# Side-chain swaps in an antibody Fv against a Bacillaceae SCP2 domain

The antibody covered a mostly helical patch on an SCP2 domain-containing protein from Bacillaceae. Exposed leucines and a phenylalanine lay among arginines and a lysine, with polar loops at the edges, making a surface that was both greasy and rich in positive charge. All structures and outcomes here were computed rather than measured, and real binding may differ.

Target sequence: MDLDFFAEKMNNAHFIQPLLPNENLRIEFFVKNINKKSTLVLQKGNCHISSDDEFFHVQIIGEEKHFQDCFHSPIRLLQLVKLGAMEAKGSFRNILRIESLIQLCK

Starting Fv: VH: QVQLQQSGPRLVRPSQTLSLTCAISGDSINSELNRYSWIRQSPSRGLEWLGRTIYYEEWYNDYAVSVKSRITVNPDTSRNQFTLQLNSVTPEDTALYYCAREILFEGEDIIWGQGTLVTVSS VL: QSALTQPASVSGSPGQSITISCTGTSSDVGAYDFDSWYQQHPDKAPKVLLYEVSERASGVSSRFSGSKSGNTASLTISGLQAEDQADYHCSSSTRDDEEVFGGGTKLTVL

Binder residues carry H: for the heavy chain or L: for the light chain, and target residues have no prefix. Numbering is sequential along each chain and follows no antibody scheme.

In the starting model, CDR-H2 lay across R76, L78, K82, F92 and L96. From CDR-H3, H:F105 rested against L19, R93, L96 and R97. The light chain covered the stretch from S91 to N94 and reached N22, E23 and R97. Each round was built on, and compared with, the best design up to that point, called the parent sequence.

## Round 1: H:E57Q and L:F34T

Per the model, H:E57Q with L:F34T probably impaired recognition of the target severely. In the parent, H:E57 formed a salt bridge with R76 and a hydrogen bond to Q79, while L:F34 lay against R93 and N94. The variant could not be placed on the target with confidence, so its contacts were unknown. Threonine would cover much less surface than a phenyl ring, a plausible cost, but its effect could not be separated from that of the glutamine. Neither swap was kept.

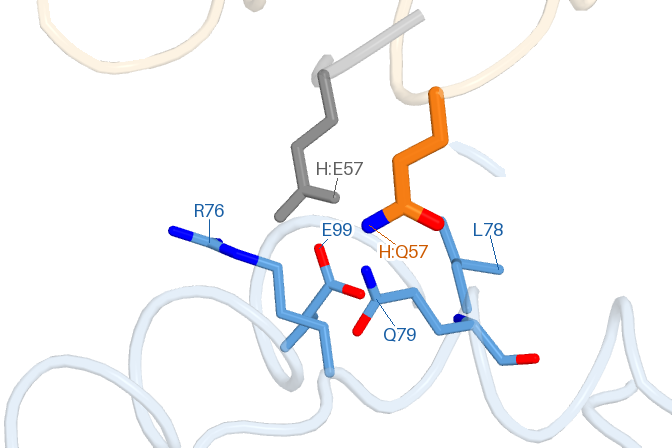
H:E57Q near R76, L78, Q79 and E99, with the old side chain in gray, the new one in orange and target residues in blue. Throughout, dashed lines are the polar contacts of just the one model drawn; the text goes by what most predictions agree on, which may be fewer bonds.

## Round 2: L:Y32H and L:S93D

Predicted affinity after L:Y32H and L:S93D stood above that of the parent sequence. In CDR-L3, L:S93 had made no lasting contact, whereas the aspartate formed a salt bridge with the target's R93. In CDR-L1, the histidine stayed against S91 but gave up the tyrosine's hydrogen bond to that backbone and its contact with target H57. Elsewhere, H:R35 settled against R93, H:Y60 gained a hydrogen bond to K82, and L:D97 lost its packing against F92.

Giving the arginine a countercharge was an appealing explanation, although the histidine could also have contributed. Both swaps were carried forward.

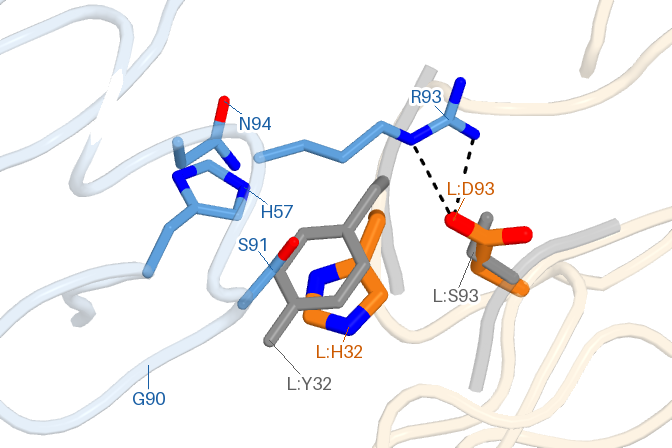
L:Y32H and L:S93D with target residues H57, G90, S91, R93 and N94.

## Round 3: H:E32D and H:E57Y

The computed consequence of H:E32D with H:E57Y was stronger binding. Neither acid at H:32, in CDR-H1, touched the target steadily. In CDR-H2, H:Y57 still leaned on R76, having shed both the glutamate's salt bridge and its closeness to the like-charged E99. H:E58 took over the pairing with R76. H:I54 reached L96 as H:L33 left it, and H:Y56 met S100 while losing L78 and its hydrogen bond to R76.

The tyrosine may have removed a repulsion while a neighbour kept R76 paired, though neither swap was tested alone. Both entered the parent sequence.

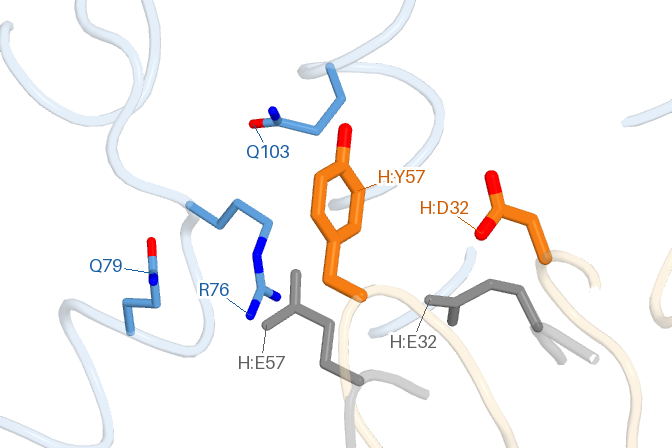
H:E57Y and H:E32D with target residues R76, Q79 and Q103.

## Round 4: L:H32Y and L:D96S

Together, the L:H32Y and L:D96S substitutions reduced predicted affinity. The restored tyrosine sat against S91 as the histidine had, and position L:96 in CDR-L3 had no persistent target contact with either side chain. The contacts did not explain the loss, and the parent sequence stayed.

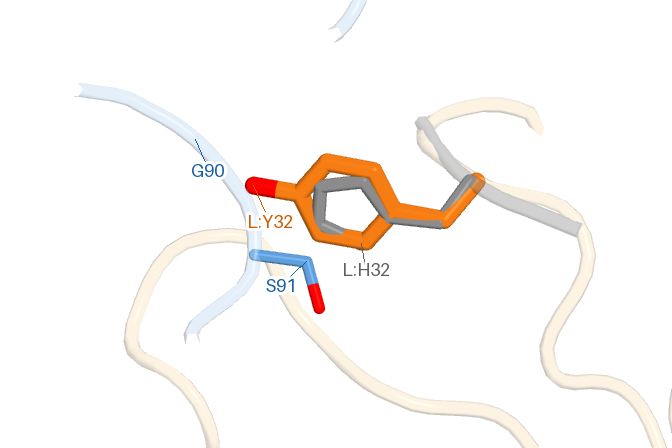
L:H32Y beside target residues G90 and S91.

## Round 5: H:F105L and L:H32Y

Pairing H:F105L with L:H32Y was likely a large setback for modelled binding. The parent's H:F105 spanned L19, R93 and R97, whereas the leucine reached only L96 and R97. L:Y32 regained its hydrogen bond to the S91 backbone. The heavy chain also rearranged: H:Y56 traded S100 for a hydrogen bond to E99, H:E58 paired with K82, H:L104 replaced H:R35 against R93, and H:I54 left L96.

The new polar contacts evidently did not compensate. Leucine may have been too small to bridge the surface the ring had covered, but either swap could have been costly. Both were dropped.

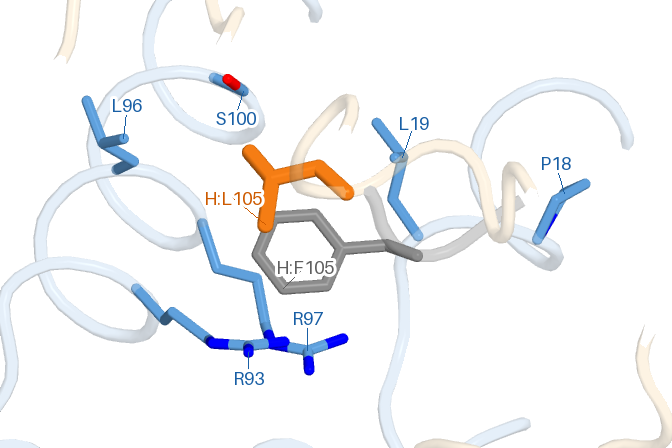
H:F105L among target residues L19, R93, L96 and R97.

## Round 6: H:E58D and H:Y60V

For H:E58D with H:Y60V, the predicted outcome was a large loss of affinity. Both CDR-H2 residues had held R76, the glutamate through a salt bridge and the tyrosine through a hydrogen bond. The shorter aspartate paired with K82 instead, and valine kept the tyrosine's contact with F92 but lost L78 and R76. H:Y56 shifted from S100 to touch L78 and hydrogen-bond with R76 and E99, while H:I54 left L96.

Shortening both side chains probably loosened the hold around R76 and L78. The parent sequence was retained.

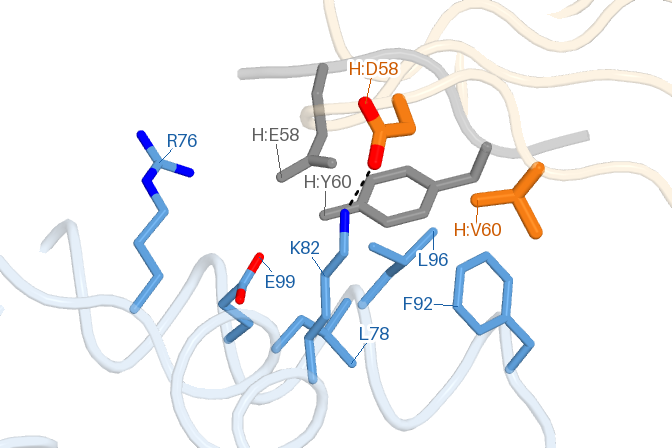
H:Y60V and H:E58D with target residues R76, L78, K82 and F92.

## Round 7: L:H32Y

According to the model, L:H32Y alone probably impaired recognition. Both rings rested on S91, but with tyrosine present L:D97 no longer packed against that serine, and H:E58 gained a salt bridge with K82. The larger ring may have disturbed the light chain's fit around S91, although the contacts gave only thin support for this.

The isolated reversal did suggest that histidine had contributed in round 2, and that tyrosine accounted for some of the losses in rounds 4 and 5. L:H32 stayed.

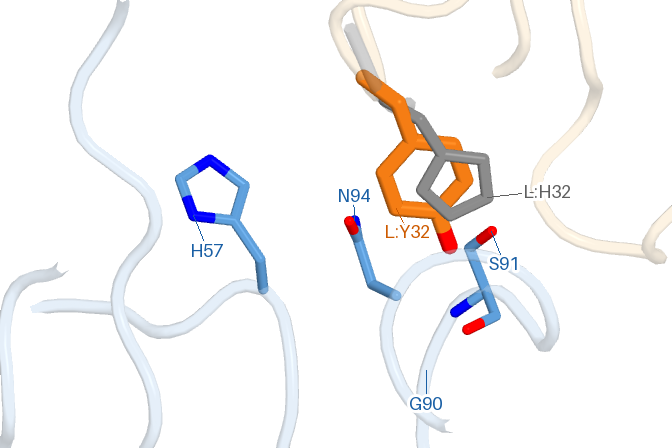
L:H32Y with target residues H57, G90, S91 and N94.

## Round 8: H:R35A

Modelled affinity after H:R35A rose above that of the parent sequence. This CDR-H1 arginine had pressed against R93, placing positive charges side by side. Alanine made no steady target contact, and L:D93 now packed against its salt-bridge partner R93.

The simplest inference was that removing charge and bulk let R93 sit more comfortably beside the aspartate. The relief may have been incomplete, since H:R52 now lay near R93. H:R35A was carried forward.

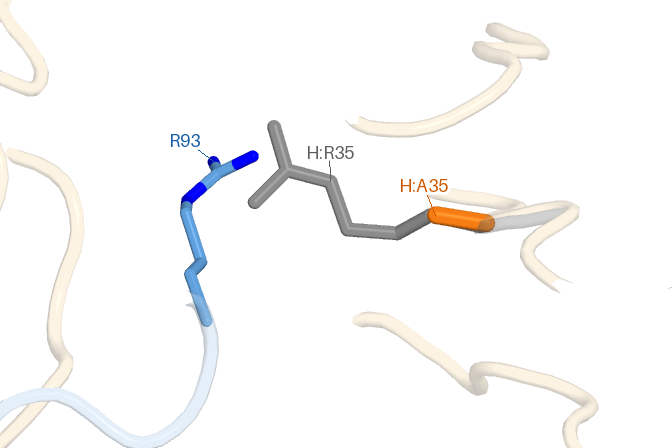
H:R35A beside target residue R93.

## Round 9: H:L104T and H:F105L

The expected consequence of H:L104T with H:F105L was much weaker binding. H:L104 had only grazed R93 and L96, and threonine made no lasting contact. Leucine at H:105 kept R97 but let go of L19 and R93. H:E106 moved onto L19 and H:L33 onto L96, while the H:Y60 hydrogen bond to R76 and the packing of L:D93 against R93 disappeared.

Trimming adjacent hydrophobic side chains probably left CDR-H3 a poorer match for the helical surface. Neither swap was adopted.

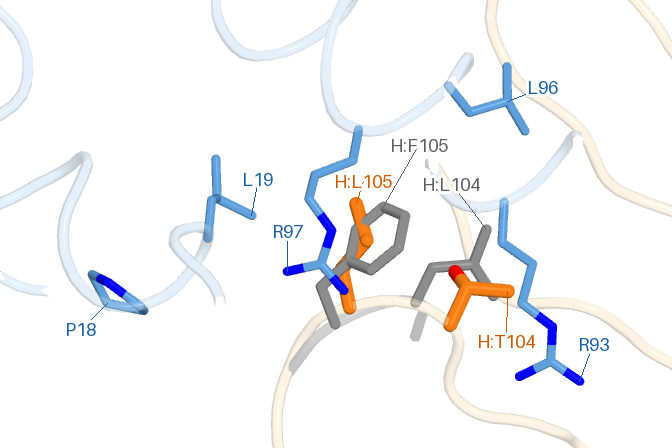
H:F105L and H:L104T with target residues P18, L19, R93, L96 and R97.

## Round 10: H:I103G and H:F105L

The H:I103G and H:F105L substitutions sharply reduced computed affinity. Position H:103 had no steady target contact before or after. H:L105 again lost L19 and R93 while staying against R97. Backbone hydrogen bonds now linked H:L104 and H:L105 to R97, H:L104 settled on R93, and H:L33 reached L96.

Glycine may have made CDR-H3 more flexible, adding to the cost of the missing ring, though contacts alone could not show that. The parent sequence stood.

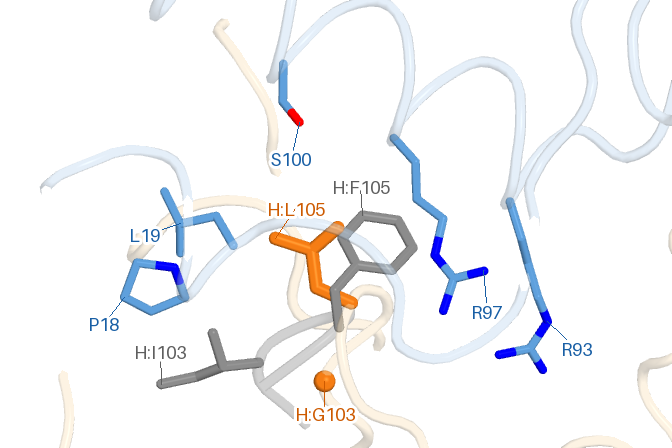
H:F105L and H:I103G with target residues P18, L19, R93, R97 and S100.

## Round 11: H:L104T and L:H32Y

H:L104T with L:H32Y was likely a major setback for predicted binding. Threonine merely brushed R93 and R97, much as leucine had brushed R93 and L96. L:Y32 recovered its original contacts with target H57 and the S91 backbone. H:L33 and H:F105 gained L96, and L:D33 met E23. Against that, H:I54 left F92, H:Y60 lost its hydrogen bond to R76, and L:D93 no longer packed against R93.

The drop exceeded that for L:H32Y alone, hinting at a cost from threonine, although the parent had changed since round 7. Both swaps were discarded.

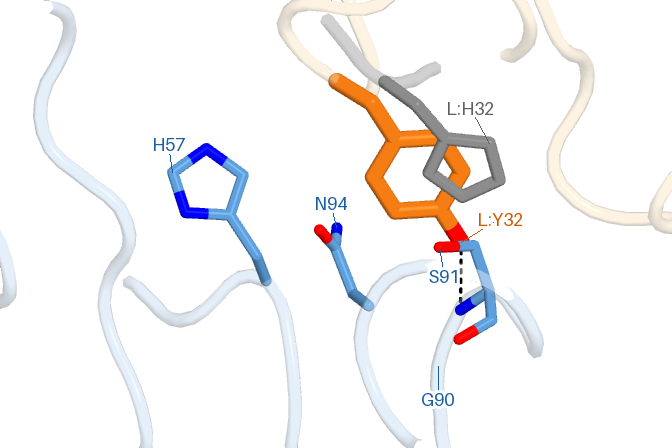
L:H32Y near target residues H57, G90, S91 and N94.

## Round 12: H:L104T and H:E108V

For H:L104T with H:E108V, the prediction was a loss of affinity. Threonine only skimmed R93, losing the leucine's faint contact with L96, and neither residue at H:108 engaged the target steadily. The clearer changes lay outside CDR-H3. H:E58 and H:Y60 lost their polar links to R76, H:Y56 moved from S100 to L78 and E99, and H:L33 gained L96.

H:L104 may have helped to position neighbouring loops, but it was never changed alone. The parent sequence remained.

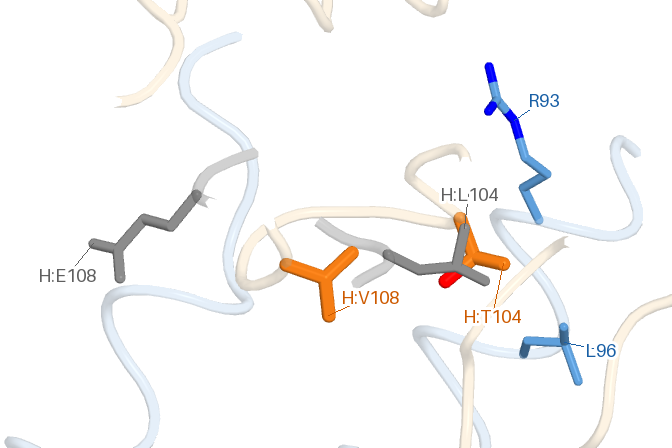
H:L104T and H:E108V with target residues R93 and L96.

## Round 13: H:F105L and L:H32Y

Per the model, H:F105L with L:H32Y, now on the parent carrying H:A35, probably impaired recognition. Of the phenylalanine's partners, leucine retained only R97, while tyrosine simply replaced histidine against S91. H:L33 took over L96 from H:I54, H:Y56 exchanged S100 for a hydrogen bond to E99, and H:E58 lost its salt bridge with R76.

The penalty was milder than in round 5, against a different parent, and again accompanied the withdrawal of H:105 from L19 and R93. The pair was not kept.

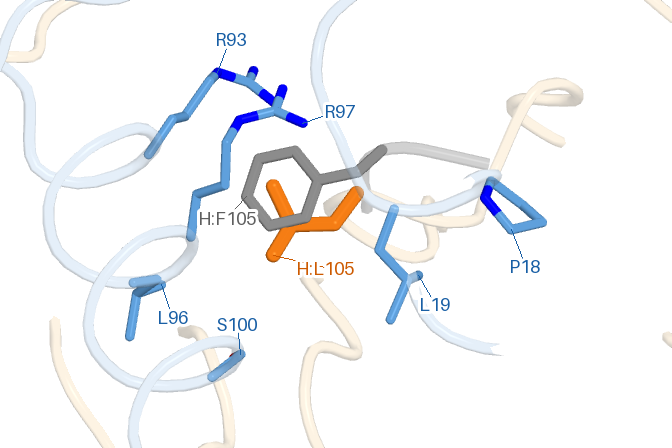
H:F105L with target residues P18, L19, R93, L96 and R97.

## Round 14: H:I54L

Predicted affinity after H:I54L fell below that of the parent sequence. This CDR-H2 isoleucine had touched both F92 and L96, whereas leucine touched only L96. Nearby, H:Y60 lost L78 and its hydrogen bond to R76.

Since the two side chains are isomers, shape was the likely cause. Branching close to the backbone may have let isoleucine fit against F92 and support the tyrosine. H:I54 was retained.

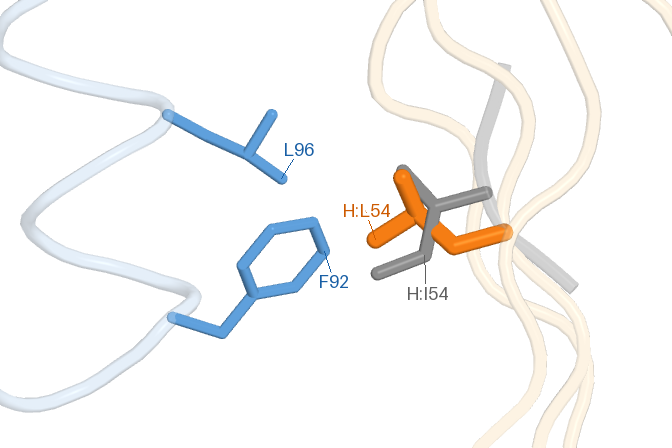
H:I54L beside target residues F92 and L96.

## Round 15: H:F105L

The modelled consequence of H:F105L alone was weaker binding. Leucine lay against L96 and R97 and no longer reached L19 or R93. H:L33 again replaced H:I54 on L96, H:Y56 moved from S100 to L78 and E99, and the salt bridge between H:E58 and R76 broke.

This isolated a cost for the leucine, which had missed L19 and R93 in every variant carrying it. A broad, flat ring probably suited the space between L19 and the arginine side chains better. H:F105 stayed.

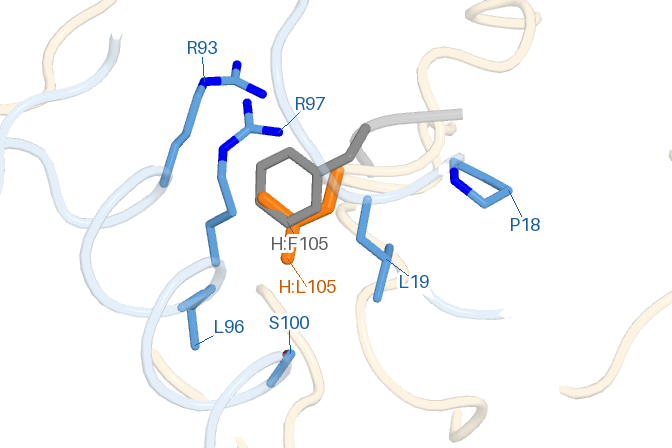
H:F105L amid target residues L19, R93, L96, R97 and S100.

## The design with H:E32D, H:R35A, H:E57Y, L:Y32H and L:S93D

The best design overall was the one made in round 8, which also carried the swaps from rounds 2 and 3. It was predicted to bind far better than the starting Fv, and its interface was modelled with confidence.

Final Fv: VH: QVQLQQSGPRLVRPSQTLSLTCAISGDSINSDLNAYSWIRQSPSRGLEWLGRTIYYYEWYNDYAVSVKSRITVNPDTSRNQFTLQLNSVTPEDTALYYCAREILFEGEDIIWGQGTLVTVSS VL: QSALTQPASVSGSPGQSITISCTGTSSDVGAHDFDSWYQQHPDKAPKVLLYEVSERASGVSSRFSGSKSGNTASLTISGLQAEDQADYHCSSDTRDDEEVFGGGTKLTVL

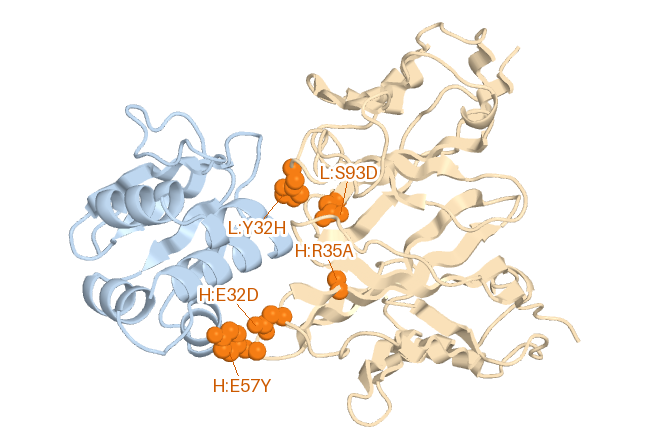
The whole final complex, with the target in pale blue, the binder in pale orange and the side chains that differ from the start as orange spheres.

## What this target wanted from a binder

The predictions favored acidic partners for the target's arginines: L:D93 and H:E102 for R93, L:E52 for R97, and H:E58 for R76. Neighbouring charges mattered too. Alanine was preferred to arginine at H:35, beside R93, and the best design had tyrosine at H:57, where glutamate had sat close to E99.

They also favored aromatic and hydrophobic side chains of particular shapes. Phenylalanine at H:105 spanned L19, R93 and R97, and isoleucine at H:54 bridged F92 and L96, with leucine a poorer choice at either position. H:Y60 linked R76, L78 and F92, H:Y56 covered L96, E99 and S100, and L:F34 lay over S91, R93 and N94. Beside S91, histidine was preferred to tyrosine at L:32, while L:D97 and L:E55 supplied hydrogen bonds to the F92 backbone and to N22, respectively.

The clearest things to avoid were therefore arginine at H:35, leucine at H:54 or H:105, and tyrosine at L:32. Designs that shrank L:F34, H:E58, H:Y60, H:I103 or H:L104 also fared poorly, though those swaps came only in pairs. Across the run, predicted affinity favored compatible charges and well-fitted side chains, and an added hydrogen bond was no assurance of a gain.